Interviewer: What is the target?

Designer: The protein component of ribonuclease P from Desulfurivibrio, or possibly one domain of it. The site is an arginine-rich surface where a helix meets several strands and loops.

Interviewer: Here is the target sequence: MASYTLPKSALIRKPGEYRRIYAQGRRVRGDSFALVYREADHAVGPRLGISVSGVKSAVRRNRIKRIIRELFRLNRTELSPSLELVFTVRRGFRPDSPAAVAAALRRPTAGRRELAGLSREPGAS

And the starting binder: QIMTKAELKLKLNLLMNGEYDLDPSDERTLEETFDILDESSDAEYEQLRGNLQSIVEKIVEKLKKQ

Predicted starting complex, target first:
């Protein structure tokens, strides 16, 4: 349990940090989502930002964010401590569980070793 | 008017991840432009810069007219 707790320092919170990742990061694309990611200069543990657009319901936006945070939390030890990742979601995003998100990630992240840890089944470590 | 590679990548991500009404052709063009940027060296970008910026600016102008 404690190893799956996501500290506040693992969240990308400031607009300037998002913009840096957008400016410097690589991009992979899935169905109604994209990942923008970079390797930071120093390893403080992997960090996650989430951007949801085109989803009008606040309840649904918050549920999507919780699902993605849970996937990240469960796979955190499989990720590079230098990884900075923005998970972008657009209208039409359908995965509704961490396992469904992991499945949706497998093809888009194939061949991207920095992201390989995200597509594992939660709890299969 | 002259943008660095990083500035153009930021602009592309803001366009692609935002609430804009992009038609599928424009969306594909922005994604392809981003792929070119991801694969280019800084030297290669300097050669491509004018064309890539012009492509993106045309889409931005379409969005402003809506």
């Amino acid at each position: 349990m404690a190893s799956y707790t996501l500290p506040k320092s693992a969240l990308i919170r400031k607009p300037g940090e998002y913009r840096r990742i957008y400016a410097q990061g690589r991009r992979v694309r899935g169905d109604s989502f994209a990942l923008v990611y970079r390797e930071a200069d120093h390893a403080v543990g992997p960090r996650l930002g989430i951007s949801v657009s085109g989803v009008k319901s606040a309840v649904r936006r918050n549920r999507i964010k919780r699902i993605i945070r849970e996937l990240f939390r469960l796979n955190r030890t499989e990720l590079s401590p230098s990884l900075e990742l923005v998970f972008t979601v657009r209208r039409g995003f359908r995965p509704d569980s961490p396992a469904a998100v992991a499945a949706a990630l497998r093809r888009p992240t194939a061949g991207r070793r920095e992201l390989a840890g995200l597509s594992r089944e939660p709890g299969a470590s | 008017q002259i943008m660095t590679k990083a500035e153009l990548k930021l602009k592309l991500n803001l366009l692609m991840n935002g609430e804009y009404d992009l038609d599928p052709s424009d969306e594909r063009t922005l994604e392809e432009t981003f792929d070119i940027l991801d694969e280019s060296s800084d030297a290669e970008y300097e050669q491509l810069r004018g064309n890539l910026q012009s492509i993106v600016e045309k889409i931005v102008e379409k969005l402003k007219k809506q």

How do they meet?

Designer: The binder's first helix lies against target Tyr22 and Ala23, the following loop touches Ser53 and Gly54, and its second helix faces Arg26, Arg27, Arg29 and Arg90. All structures and outcomes here come from computation, with interfaces scored rather than measured. Mutations are always in the binder, and each variant is built on and compared with the incumbent, the best design so far.

Interviewer: What does Asn17Gly + Glu31Gly do?

Designer: It is far inferior by the score. Binder Asn17 gives up its hydrogen bond to target Arg27 and its packing on Thr88, while binder Glu31 loses salt bridges to Arg27 and Arg29. Glycine replaces neither and may also loosen both helices.

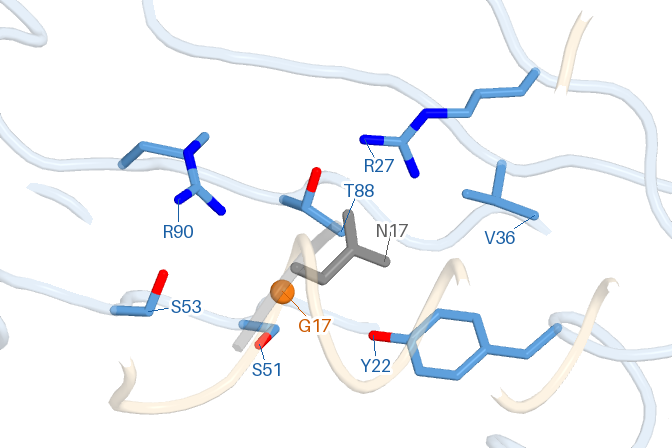
Asn17Gly near target Tyr22, Arg27 and Thr88, with the old side chain gray, the new one orange and target residues blue. The close-ups each come from a single predicted structure, whose polar contacts are dashed; the text follows the consensus of the predictions, so the two can differ.

Interviewer: And Asn13Arg + Asn17Asp?

Designer: Far inferior, with no reliable placement of the binder. In the incumbent, both asparagines hydrogen-bond to target Arg27, and Asn13 also fits against target Tyr22 and Val36. A long, positive arginine plausibly suits that spot poorly, though Asp17 could contribute.

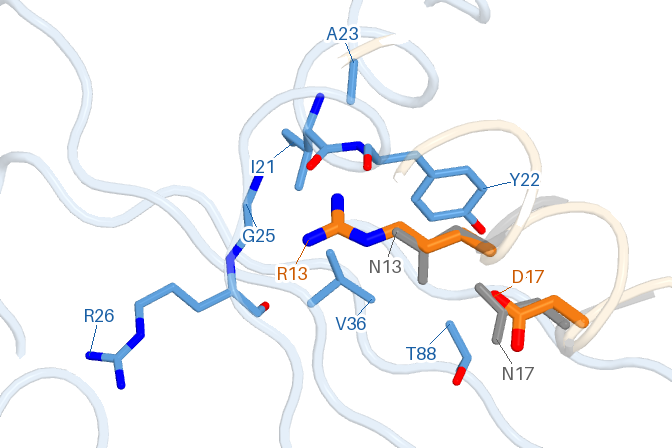
Asn13Arg + Asn17Asp overlaid on the earlier pose, near target Tyr22, Val36 and Thr88.

Interviewer: What about Ala6Thr + Gly18Ser + Glu31Asp?

Designer: The score rates it inferior. The mutated positions keep their contacts, including the salt bridges from position 31, but binder Asn13 and Asn17 lose their hydrogen bonds to target Arg27. Perhaps the shorter aspartate draws that arginine away.

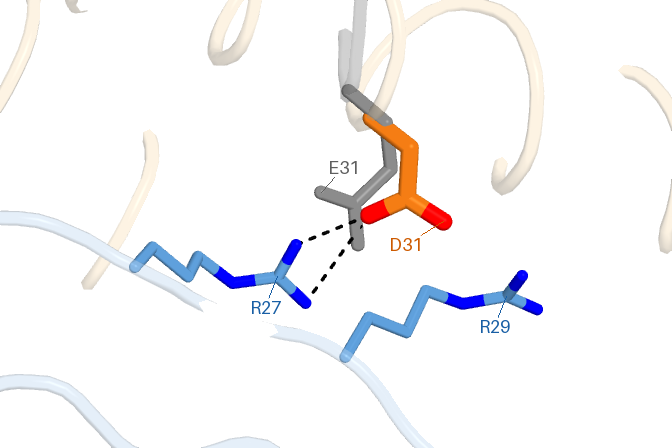
Glu31Asp with target Arg27 and Arg29.

Interviewer: How does Ala6Glu + Met16Leu fare?

Designer: It is level with the incumbent, which stays. Leucine rests on target Arg27 as methionine does, while binder Glu6 only grazes target Ala23 and Gln24. Binder Asp38 loses a hydrogen bond to the target backbone without evident net cost.

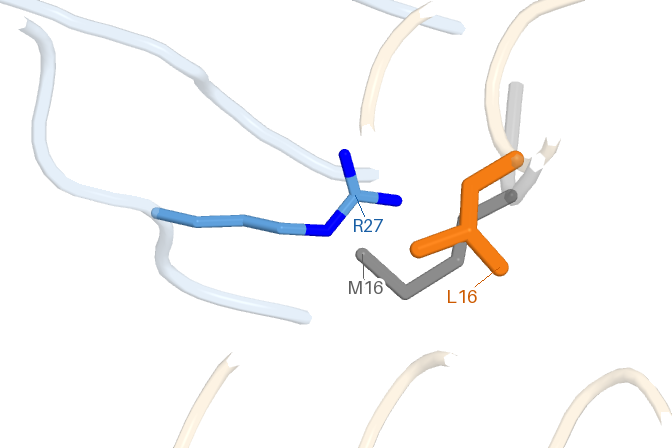
Met16Leu beside target Arg27.

Interviewer: And Glu19Asp + Phe34Met?

Designer: Superior by the score, so it becomes the incumbent. In the binder's loop, Asp19 keeps the packing on target Ser53 and the hydrogen bond to Gly54's backbone. Met34 takes over the packing on target Arg27, and binder Asp38 gains a backbone hydrogen bond to target Arg26. Flexible methionine may let the second helix settle closer, but neither mutation can be credited alone.

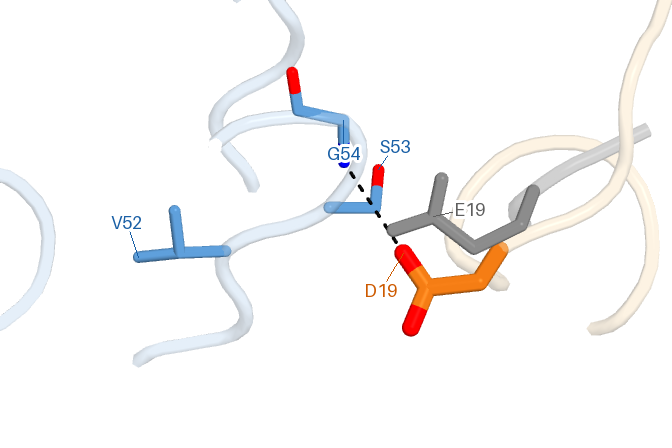
Glu19Asp with target Val52, Ser53 and Gly54.

Interviewer: What happens with Ala6Glu + Leu14Lys?

Designer: This variant is inferior. Glu6 still sits against target Ala23, but lysine hardly reaches target Tyr22, where leucine packs. Since Ala6Glu appears tolerated earlier, the likelier cause is losing hydrophobic cover on that ring.

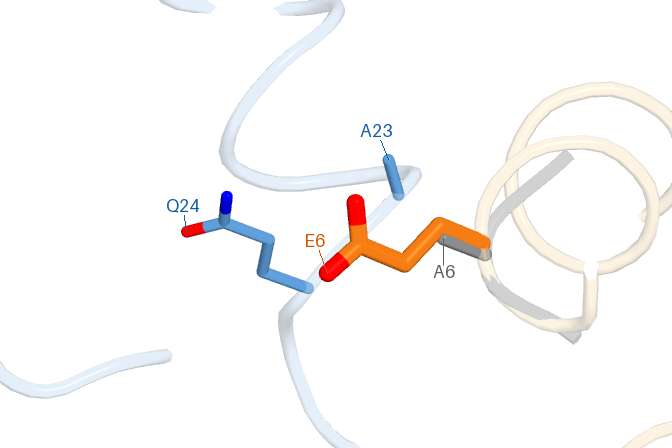
Ala6Glu beside target Ala23 and Gln24.

Interviewer: And Asp35Trp + Glu39Pro?

Designer: By the score, it is greatly inferior. In the binder's second helix, Asp35 forms a salt bridge with target Arg29, and Glu39 with Arg26. Neither replacement holds a lasting contact. Both negative charges are gone, and proline may also distort the helix.

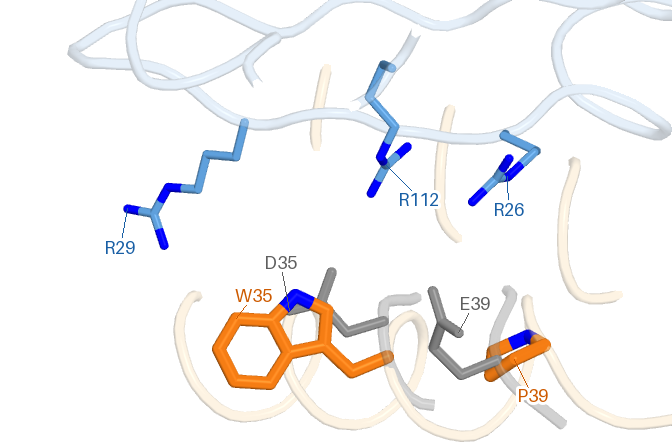
Asp35Trp + Glu39Pro near target Arg26, Arg29 and Arg112.

Interviewer: What of Met16Glu + Asn17Leu?

Designer: Far inferior. Glu16 trades packing on target Arg27 for a salt bridge, and binder Asp19 and Asp21 gain bridges to target Arg91. However, Leu17 cannot make asparagine's side-chain hydrogen bonds, binder Asn13 lets go of target Arg27, and Asp19 leaves target Ser53 and Gly54. Extra charge pairs apparently do not repay the disturbed fit.

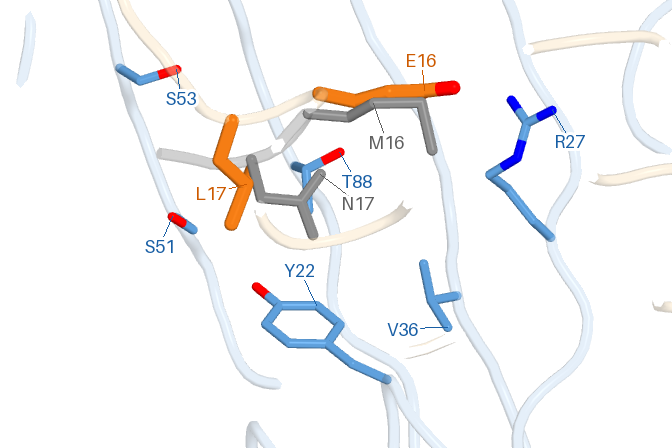
Met16Glu + Asn17Leu near target Tyr22, Arg27 and Thr88.

Interviewer: And Leu14Trp + Glu31Met?

Designer: It scores as far inferior, and the prediction finds no dependable arrangement. Tryptophan may be too bulky for leucine's place against target Tyr22, and methionine lacks the charge that pairs binder Glu31 with target Arg27 and Arg90. Either could be responsible.

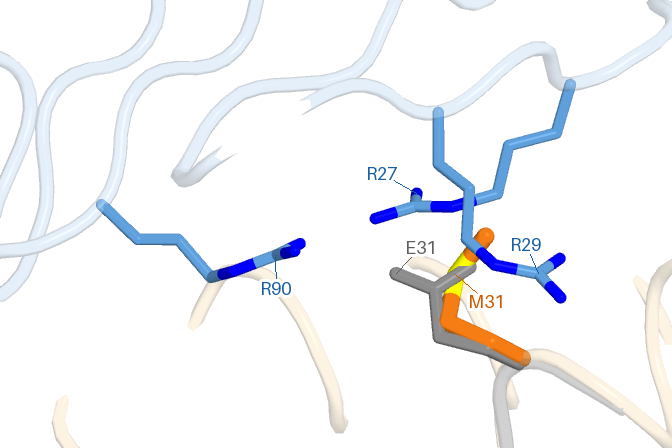
Glu31Met overlaid on the earlier pose, with target Arg27, Arg29 and Arg90.

Interviewer: How about Glu27Asp + Asp38Tyr?

Designer: Inferior by a wide margin. The shorter binder Asp27 loses the salt bridge to target Arg90. Tyr38 lies against target Arg26 and Arg27 but lacks aspartate's hydrogen bonds there. The binder shifts, and its Lys9 and Asn13 lose hydrogen bonds too, so the disturbance reaches the first helix.

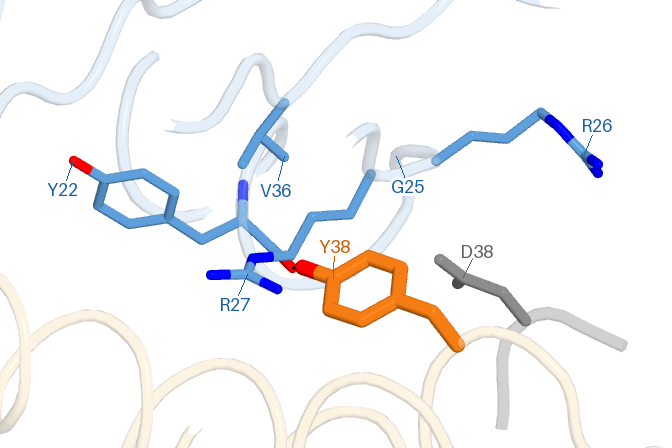
Asp38Tyr near target Gly25, Arg26 and Arg27.

Interviewer: And Ala6Glu + Asn17Ala?

Designer: The score barely changes, and the incumbent stays. Glu6 keeps contact with target Ala23. Ala17 gives up hydrogen bonds to target Tyr22, Arg27 and Thr88, making a backbone one to Ser53 instead. Asparagine's network thus looks dispensable when a small, helix-friendly residue replaces it.

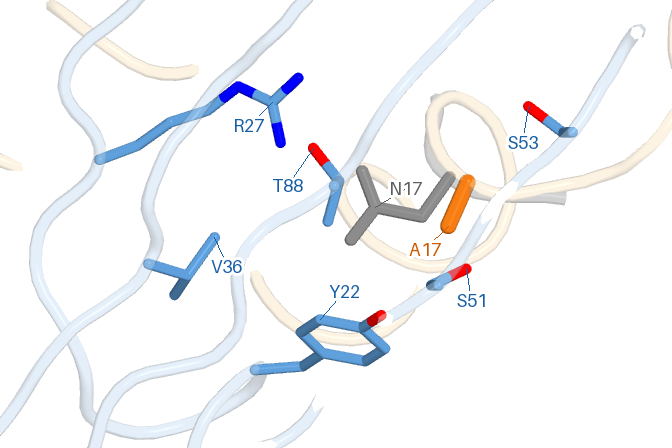
Asn17Ala near target Tyr22, Arg27, Ser53 and Thr88.

Interviewer: What does Asp19Gly + Asp38Ala give?

Designer: A much inferior variant. Gly19 exchanges aspartate's contacts with target Ser53 and Gly54 for a backbone hydrogen bond to Ser53, and Ala38 falls away from target Arg26 and Arg27. Binder Asn13 and Met16 also lose Arg27. Trimming both ends of the interface seems to loosen its middle.

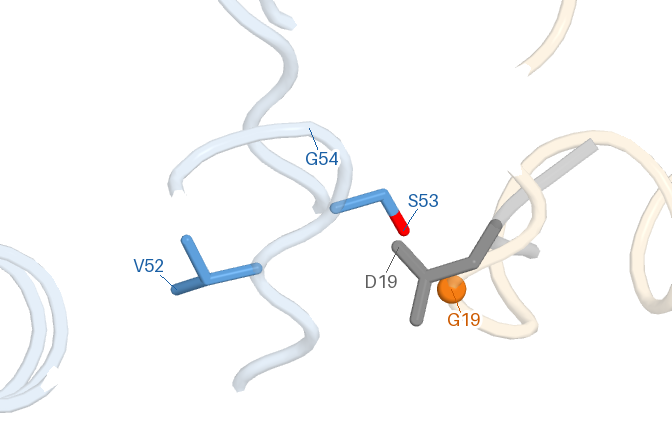
Asp19Gly with target Val52, Ser53 and Gly54.

Interviewer: And Asn17His + Glu27Asp?

Designer: Far inferior by the score, with the binder's position uncertain. Histidine may crowd the space asparagine fills by target Tyr22 and Thr88, and aspartate may again fall short of target Arg90. Without a trustworthy structure, both remain guesses.

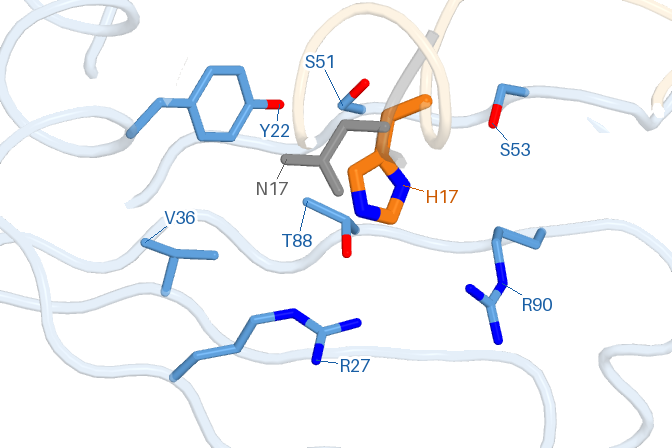
Asn17His near target Tyr22, Arg27 and Thr88.

Interviewer: What about Leu10Met + Glu31Lys?

Designer: It is inferior, and the binder docks differently. Binder Leu10 packs on target Arg19, Tyr22 and Ala23, and Glu31 pairs with target arginines, but neither replacement keeps a stable contact. Charge repulsion at lysine is a plausible cause, though methionine may share the blame.

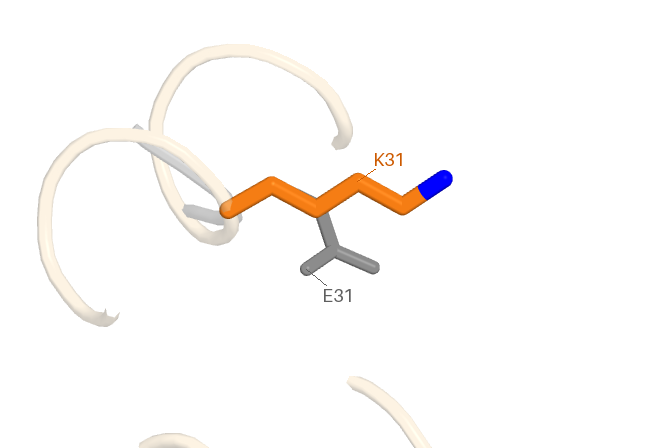
Glu31Lys with the old binder overlaid on the new pose, and no target residue near enough to draw.

Interviewer: And Lys9Glu + Met34Ile?

Designer: The score makes it far inferior, and no convincing complex emerges. Binder Lys9 donates a hydrogen bond to target Gly25's backbone, which glutamate's side chain cannot do. Isoleucine, branched near its backbone, may also fit target Arg27 less well than methionine or phenylalanine.

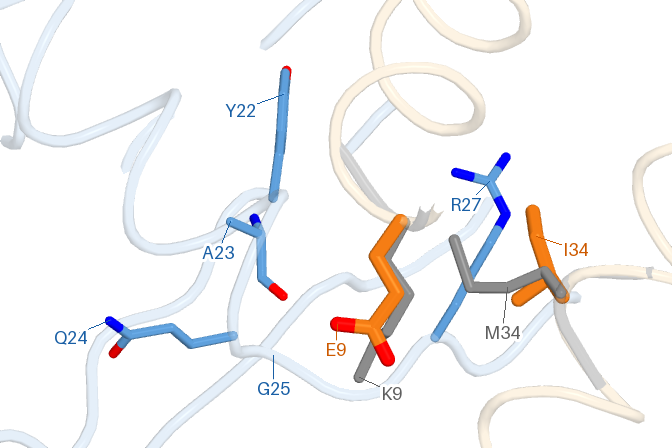
Lys9Glu + Met34Ile overlaid on the earlier pose, near target Ala23, Gly25 and Arg27.

Interviewer: How does Leu10Asn + Glu39Asn do?

Designer: It too is far inferior, with no settled binding mode. Asn10 puts a polar group where leucine covers the target helix around Tyr22, and Asn39 removes the charge facing target Arg26. Both could matter.

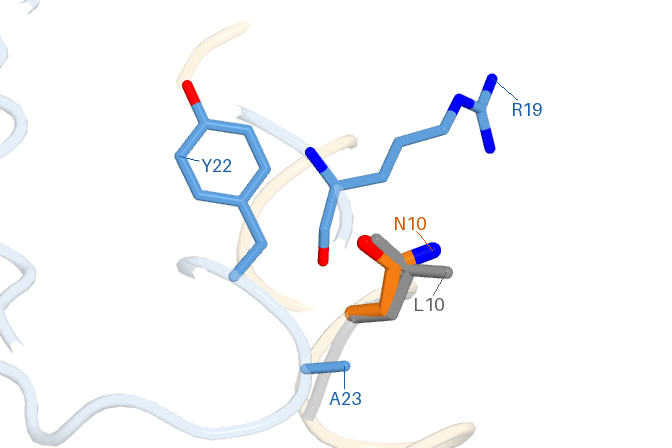
Leu10Asn overlaid on the earlier pose, with target Arg19, Tyr22 and Ala23.

Interviewer: And Leu10Arg + Asp38Glu?

Designer: Heavily inferior, again without a credible placement. Arg10 would bring positive charge into leucine's hydrophobic contact, beside target Arg19. Glu38 lengthens the side chain facing target Arg26 and Arg27, a milder change, so I suspect position 10 more.

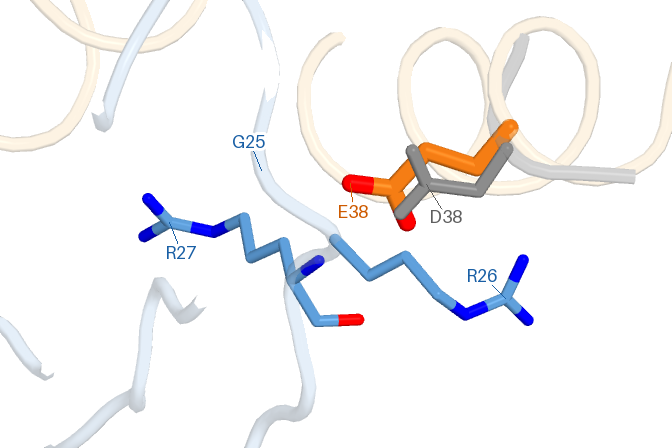
Asp38Glu overlaid on the earlier pose, with target Gly25, Arg26 and Arg27.

Interviewer: What about Leu15Ala + Met16Leu + Asp38Gln?

Designer: This one is superior by the score and becomes the incumbent. Binder position 15 has no regular target contact before or after, and Leu16 preserves the packing on target Arg27. Gln38 loses the backbone hydrogen bond to target Arg26 but keeps the bond to Arg27's backbone, and now packs against both arginines. That added reach may help, although no variant isolates it.

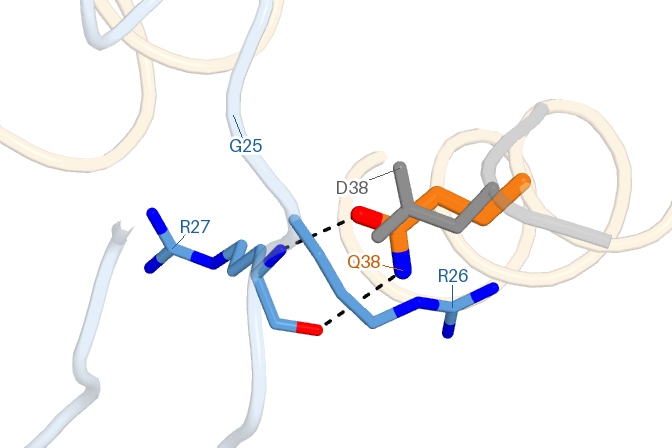
Asp38Gln with target Gly25, Arg26 and Arg27.

Interviewer: And Asn17Ala + Tyr45Leu?

Designer: It is about even with the incumbent, which stays. Ala17 again swaps asparagine's network for a backbone hydrogen bond to target Ser53, and binder Lys9 gains packing on target Ala23. Position 45, in the binder's third helix, has no sustained target contact either way.

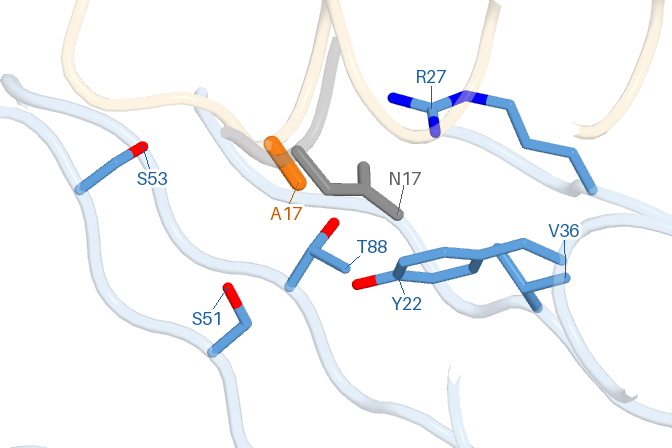
Asn17Ala near target Tyr22, Ser51, Ser53 and Thr88.

Interviewer: Which design is best overall?

Designer: The one carrying Leu15Ala + Met16Leu + Glu19Asp + Phe34Met + Asp38Gln. It is superior to the start by the score, and its interface is predicted with confidence.

Its sequence is: QIMTKAELKLKLNLALNGDYDLDPSDERTLEETMDILQESSDAEYEQLRGNLQSIVEKIVEKLKKQ

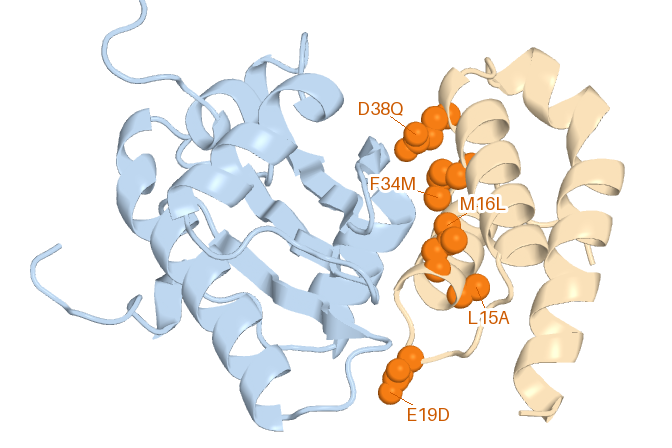
The final complex, with the target pale blue, the binder pale orange and side chains that differ from the start as orange spheres.

Interviewer: So what does this target want from a binder?

Designer: The predictions favor hydrophobic packing on its helix and acids facing its arginines, though mutations made together leave individual roles inferred. In the binder's first helix, that means leucines at 10 and 14 against target Tyr22, with Lys9 and Asn13 hydrogen-bonding to the target backbone. Position 17 accepts asparagine or alanine, position 6 alanine or glutamate, and loop Asp19 suits target Ser53 and Gly54.

Target Arg27 is the hub, favoring nonpolar neighbors such as binder Leu16 and Met34, plus Gln38 to reach its backbone. Binder Glu27, Glu31, Asp35 and Glu39 supply the charge for target Arg26, Arg27, Arg29 and Arg90. The predictions argue against removing or shortening those acids, putting polar or charged residues at 10 or 14, adding bulk at 13 or 17, and gaining salt bridges at the expense of the existing fit.